# Mutating a minibinder against a mycothiol-dependent maleylpyruvate isomerase domain protein

The target is a mycothiol-dependent maleylpyruvate isomerase metal-binding domain-containing protein from Actinomycetes.

Target sequence: MNEILPAMKEAAGRTTELVRALGDDRLGLPTPCSEYDVKALLNHMEWSVTLFESVAVGGPFVPPKPEYTGDFPERVERMLAVYERPEAWEGVSEAMGGLPRPVLADMALTDLVAHGWDLSRATGLGYEVDEETAAALLAFAERMAPTGRERGAFGAEVPVPADAPALDRFLGLIGRDPAWKP

Starting minibinder sequence: MTKEELKDFLRQFASPQRAATYVHIMSHLVGVSPVKYLARISGLSEEEVKEVLRELYGDDWRDYFA

Co-folded model of the target and the binder:
Amino acid sequence: MNEILPAMKEAAGRTTELVRALGDDRLGLPTPCSEYDVKALLNHMEWSVTLFESVAVGGPFVPPKPEYTGDFPERVERMLAVYERPEAWEGVSEAMGGLPRPVLADMALTDLVAHGWDLSRATGLGYEVDEETAAALLAFAERMAPTGRERGAFGAEVPVPADAPALDRFLGLIGRDPAWKP
Amino acid sequence: MTKEELKDFLRQFASPQRAATYVHIMSHLVGVSPVKYLARISGLSEEEVKEVLRELYGDDWRDYFA
């Protein structure tokens, strides 16, 4: 819990910096998420952090929005504020079938970083997280890889060298190809 | 999976809202739409998945899974 929240704050900052650097001319670019160009991915990201904000404390389902509004920085700040509350870390999420709430928080962290990376690869802009954040992500992915693949939440593992950066090893474990090109 | 097996999977959740919450969060990790996620885990086509969702949740299924 304590290590997850600092990592979420750092990842949120990094992903927000990248989103703010995007110009309108990049919205049509393809991304590693084959169903989403950059605009659709941004819309997905805005909605996703809103859903995590609600679910973290047992809130209601939040329906998907039809279009990108440009509010990702504000929405991620609301999600972070919810994760400052003790109830976001205690017990289990009934909405997620009894999933422990710290695991749900790890999933939100994974979402922030994976999509930050997706945008980076799509646009050519840089994306990095510090070593502590990358290590936390890698540790989560290593613990959850069998369950995540069984439940279809992770794709087939993409092999990366053992001496690769922790972020690349994390991406490979969750089924993303660190060498993906548009 | 068969269509009926996918229906049984989705029936585990107490409401369409809870099923949608689970499926959306799981699909985020993979980086696909909810329909494609369900197709992936079931082995059904996306069209078959949509038929299952419509049969379970009616014409409003898109309010949850689109």
């Amino acid at each position: 819990m304590n290590e997850i929240l600092p990592a979420m704050k750092e990842a949120a900052g990094r992903t927000t910096e990248l989103v703010r650097a995007l110009g309108d001319d990049r919205l049509g670019l393809p991304t590693p998420c084959s169903e989403y160009d950059v605009k659709a991915l941004l819309n997905h990201m805005e909605w996703s952090v809103t859903l995590f904000e609600s679910v973290a404390v047992g809130g209601p389902f939040v329906p998907p929005k039809p279009e990108y509004t440009g509010d990702f920085p504000e929405r991620v700040e609301r999600m972070l504020a919810v994760y400052e509350r003790p109830e976001a870390w205690e017990g289990v999420s009934e909405a997620m079938g009894g999933l422990p709430r710290p695991v749900l928080a790890d999933m939100a962290l994974t979402d922030l970083v994976a999509h930050g990376w997706d945008l980076s690869r799509a646009t050519g802009l840089g994306y990095e997280v510090d070593e502590e954040t990358a290590a936390a992500l890698l540790a989560f992915a290593e613990r959850m890889a069998p369950t995540g693949r069984e439940r279809g939440a992770f794709g087939a593992e993409v092999p990366v060298p053992a001496d690769a950066p922790a972020l690349d090893r994390f991406l490979g474990l969750i089924g993303r190809d660190p060498a993906w090109k548009p | 999976m068969t269509k009926e097996e996918l229906k049984d999977f989705l029936r585990q959740f107490a409401s369409p809202q809870r099923a949608a919450t689970y499926v959306h969060i799981m699909s985020h990790l993979v980086g696909v739409s909810p329909v494609k996620y369900l197709a992936r885990i079931s082995g059904l086509s996306e069209e078959e998945v949509k038929e299952v969702l419509r049969e379970l949740y009616g014409d409003d299924w898109r309010d949850y899974f689109a």

Every binding outcome here is judged from a predicted structure, so structures and outcomes alike are computed rather than measured.

1. The R18T+Y22E mutant is predicted to bind the target about as well as the baseline, which at this point is the starting design. The mutations remove a positive charge from the binder's helix 2 and swap an aromatic ring for an acid. Neither design can be placed reliably on the target, so contacts cannot explain the tie. The baseline stays.

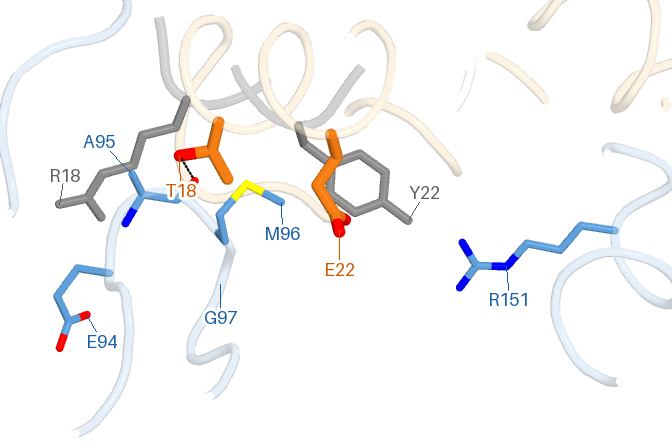
R18T+Y22E, with old side chains in gray, new ones in orange, and target residues including Glu94, Met96 and Arg151 in blue. Only one of the repeated predictions is pictured each time, with dashes for its possible hydrogen bonds; some don't hold up in repeat predictions, and the text doesn't count them.

2. Mutant L29Y brings a loss in predicted affinity. A larger, hydroxyl-bearing ring replaces leucine in helix 2. It may fit less well, but the binding geometry is uncertain both before and after, so this is only a guess. The binder keeps Leu29.

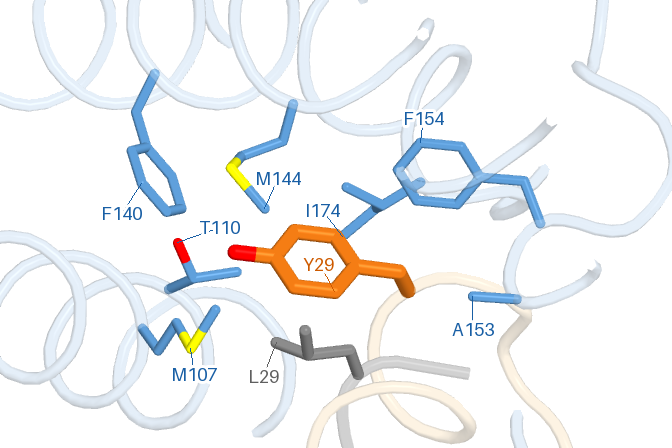
L29Y, shown with target residues including Met107, Thr110, Phe140 and Phe154.

3. A66P leaves predicted affinity for the target about as it is. Proline restricts the backbone at the binder's last residue, which lies in a loop. With no dependable placement for either design, there are no contacts to compare, and the mutation is not kept.

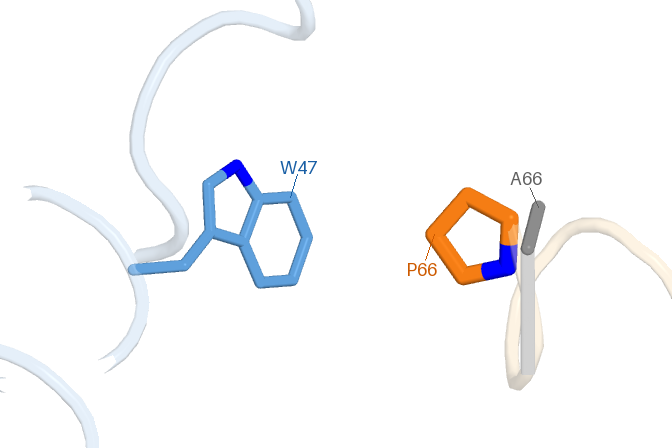
A66P, shown with target Trp47.

4. Following V32I, the target is expected to be bound better than by the baseline. The binder now has a credible position on the target, with its loop residue Ile32 just grazing target Glu35 and Tyr36. So light a contact hardly explains the gain, though the extra carbon might help settle the loop after helix 2. This mutant becomes the baseline.

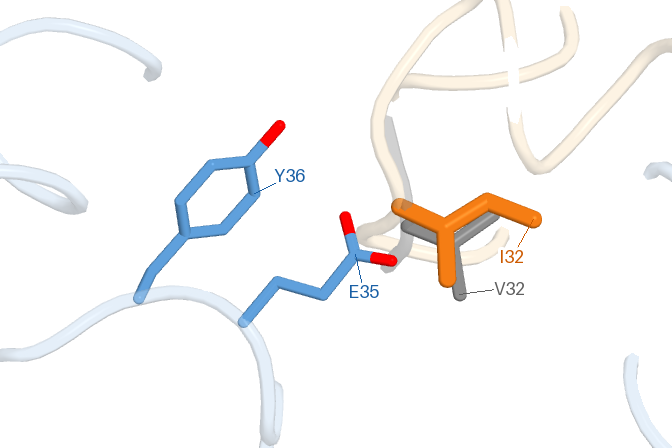
V32I, shown with target Glu35 and Tyr36.

5. V30A is a gain for predicted binding. In helix 2, Val30 rests against target Ala153 and Phe154 and forms a backbone-to-backbone hydrogen bond with Ala153. Alanine keeps both interactions with Ala153 and gives up Phe154. Elsewhere, binder Arg40 gains packing against target Gly152 and a hydrogen bond to its backbone. Binder Thr21 and Ile25 lose their packing with target Val55, and binder Lys36 loses its salt bridge to target Glu35. The smaller side chain may let the binder seat itself better against the target loop around Ala153, outweighing those losses. V30A is carried forward.

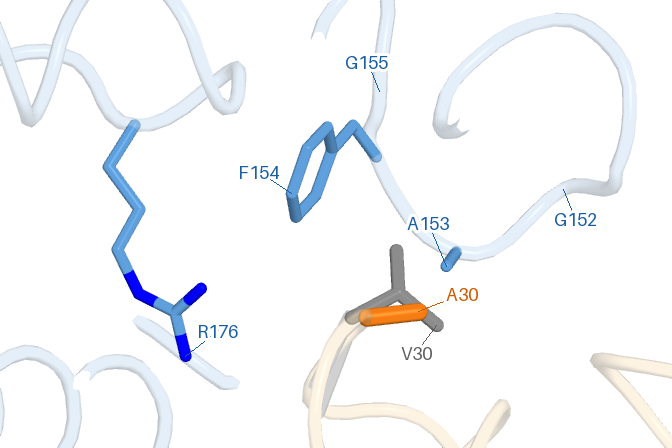
V30A, shown with target Gly152, Ala153, Phe154, Gly155 and Arg176.

6. The Q17E+D63E mutant is modelled as a better binder than the baseline. Binder residue 17, in helix 2, lies against target Phe61 before and after, while residue 63, in helix 5, still only skims target Phe61, Pro63 and Pro64. Binder Glu46 is no longer close to target Glu35, which may ease repulsion between the two acids. The local contacts offer no explanation, and neither mutation can be credited alone. Both join the baseline.

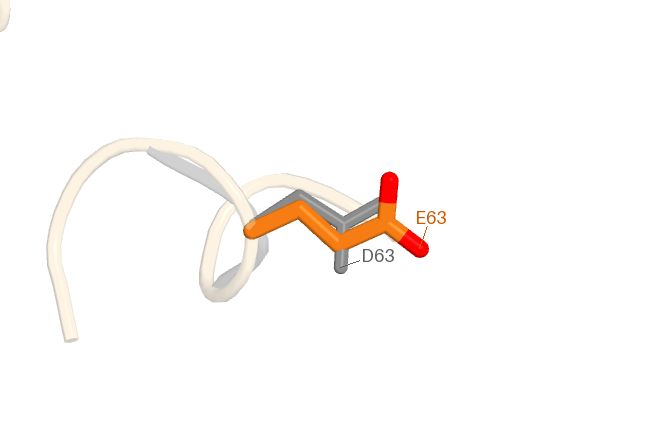
D63E, with no target residue near enough to be drawn.

7. Mutant T21Y shows a large loss in predicted affinity. Thr21, in helix 2, only brushes target Val55, Phe61 and Ala95. Tyrosine presses against these as well as target Leu51 and Pro60, and hydrogen-bonds to Ser54 and the backbone of Gly59, Pro60 and Phe61. Binder His24 also meets target Phe61, but binder Ala66 leaves target Pro64, and binder Glu46 again approaches target Glu35. More contacts need not mean a better fit: the bulky ring may shift the rest of the binder. Thr21 stays.

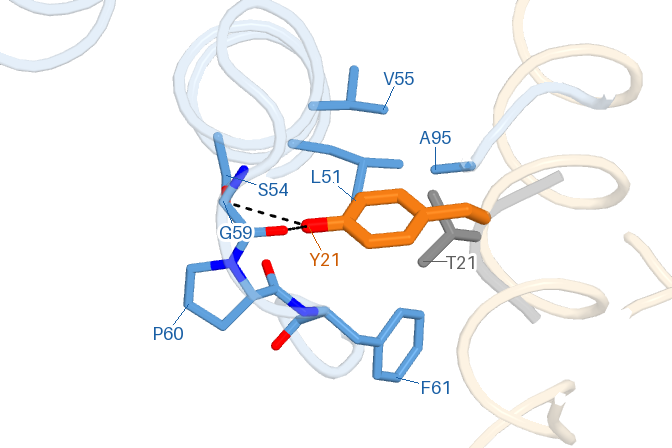
T21Y, shown with target residues including Leu51, Ser54, Val55 and Phe61.

8. E17V sharply weakens predicted affinity for the target. Valine lies against target Phe61 just as glutamate does, while binder His24 gains contact with that ring and binder Ala66 loses target Pro64. Glutamine and glutamate are both longer, more polar and more comfortable in a helix than the beta-branched valine, which may explain what the local contact does not. The binder retains Glu17.

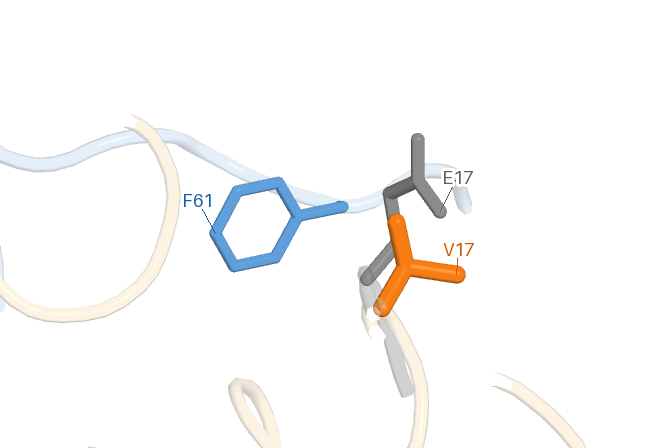
E17V, shown with target Phe61.

9. Following M26L, the target is predicted to be bound more tightly than by the baseline. Met26, in helix 2, contacts target Arg151 and Ala153, whereas leucine contacts Met96 and Ala153. A compact, less flexible side chain probably suits these nonpolar partners. The gain comes even though binder Glu46 is back near target Glu35, suggesting that this pairing of like charges is not decisive. M26L enters the baseline.

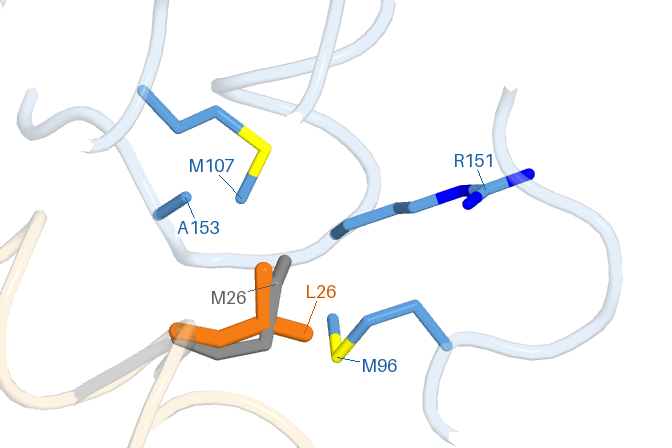
M26L, shown with target Met96, Met107, Arg151 and Ala153.

10. I25G is a large loss for predicted binding. In the current baseline, Ile25 of helix 2 nestles among target Leu51, Phe52, Val55 and Met96. Glycine makes only glancing contact with target Leu51, Met96 and Met107. Binder His24 again picks up target Phe61 as binder Ala66 loses target Pro64. Removing the side chain probably leaves a hydrophobic hollow unfilled, and glycine may also loosen the helix. The mutation is dropped.

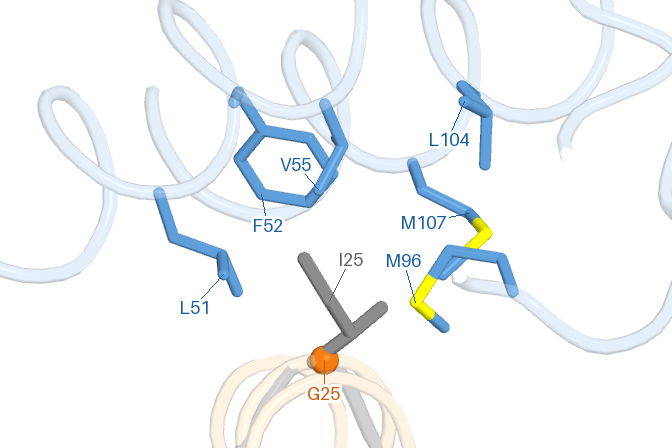
I25G, shown with target residues including Leu51, Phe52, Val55 and Met96.

11. The L29F mutant is computed to be a far worse binder than the baseline. Binder Leu29 sits against target Met107, Thr110, Asp111, Ala153 and Phe154. Phenylalanine exchanges Asp111 for Phe140, while the backbone hydrogen bond from binder His28 to target His115 disappears, as does the contact of binder Ala66 with target Pro64. Taken with L29Y, this suggests that the site is too tight for an aromatic ring, with or without a hydroxyl. Leu29 remains.

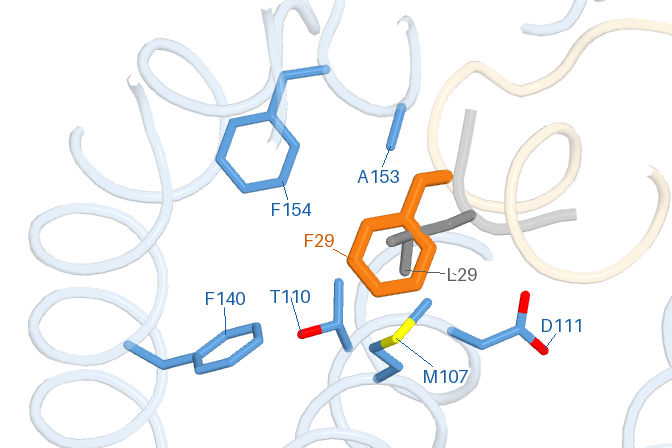
L29F, shown with target residues including Met107, Asp111, Phe140 and Phe154.

12. Mutant I25W gives a steep drop in predicted affinity. Tryptophan keeps target Phe52 and Met96, trades Leu51 and Val55 for Trp47 and Met107, and hydrogen-bonds to Ser48. Binder Thr21, His24 and His28 gain contacts with target Leu51, Pro64 and Tyr36, respectively. However, His28 loses its packing with target Ser48 and its bond to target His115, and binder Leu29 loses target Met107. The large ring seems to take over space that its neighbors use. The baseline is unchanged.

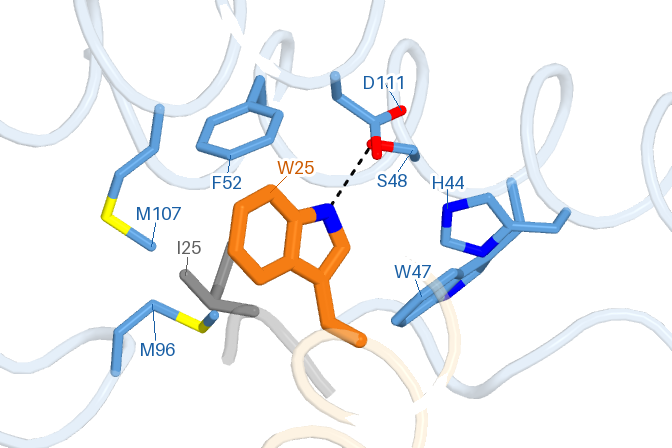
I25W, shown with target residues including Trp47, Ser48, Phe52 and Met107.

13. L26W greatly weakens modelled affinity. Tryptophan retains leucine's contacts with target Met96 and Ala153 and adds Met107 and Arg151. As with L29F, binder His28 loses its bond to target His115 and binder Ala66 parts from target Pro64. The added bulk may wedge helix 2 out of position, so Leu26 is kept.

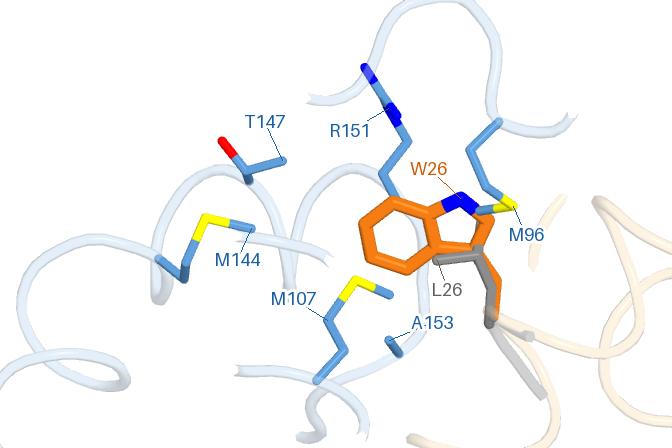
L26W, shown with target residues including Met96, Met107, Arg151 and Ala153.

14. Following E63F, the target is expected to be bound less well than by the baseline. Binder Glu63 lies at the fringe of target Phe61, Pro63 and Pro64. Phenylalanine packs properly against the first two, but binder Ala66 loses target Pro64. Since aspartate and glutamate both serve here with little contact, this edge position may suit a polar residue. Glu63 stays.

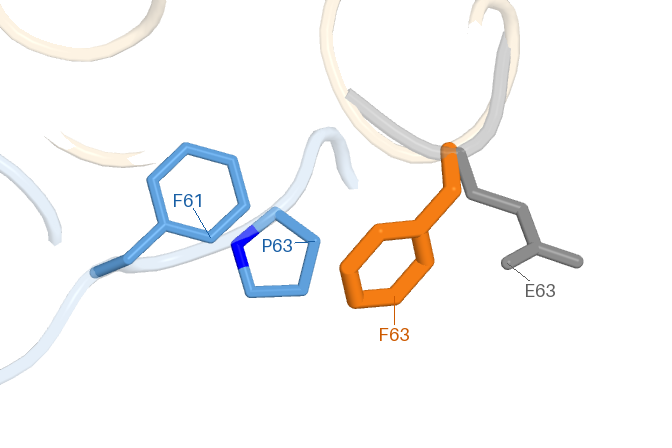
E63F, shown with target Phe61 and Pro63.

15. I25Y is a heavy loss for predicted binding. Where isoleucine fits against target Leu51, Phe52, Val55 and Met96, the tyrosine mutant cannot be placed on the target with any confidence. In light of I25W, the ring is plausibly too large, and its hydroxyl may be costly to bury. The binder keeps Ile25.

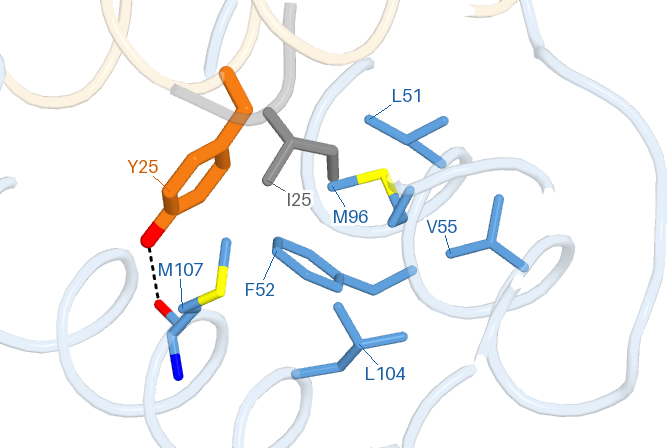
I25Y, shown with target residues including Leu51, Phe52, Val55 and Met96.

The best design overall is Q17E+M26L+V30A+V32I+D63E. It has a confidently modelled interface and is predicted to bind far better than the starting design.

Final sequence: MTKEELKDFLRQFASPERAATYVHILSHLAGISPVKYLARISGLSEEEVKEVLRELYGDDWREYFA

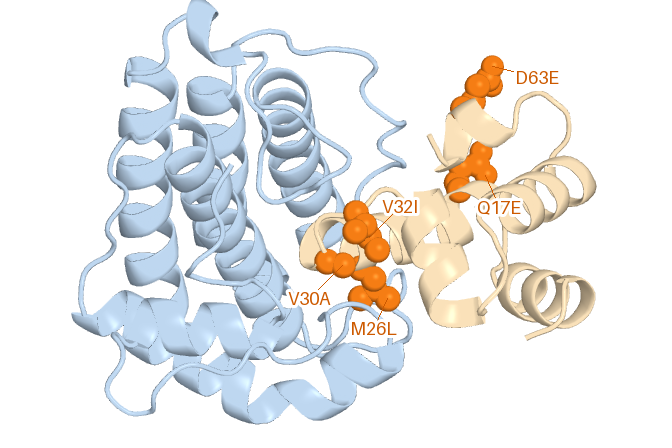
The whole final complex, with the target in pale blue, the binder in pale orange and the side chains that differ from the start as orange spheres.

The predictions favor a binder whose helix 2 carries the interface with medium-sized aliphatic side chains. Binder Ile25 fills the target patch of Leu51, Phe52, Val55 and Met96, binder Leu26 meets target Met96 and Ala153, and binder Leu29 fits among target Met107, Phe154 and their neighbors. Alongside them, binder His28 hydrogen-bonds to target His44 and, through its backbone, to His115. Alanine is preferred to valine at binder position 30, where the backbones pair, and binder Tyr37 and Arg40 in helix 3 bond to the backbone of the same target loop.

At the edges, the predictions favor isoleucine at binder position 32 and glutamates at 17 and 63, the latter two introduced only as a pair. They disfavor glycine at 25, valine at 17, phenylalanine at 63, and the aromatic replacements tried at 21, 25, 26 and 29. Against this target, they reward a snug fit that preserves neighboring interactions over extra contacts from a larger side chain.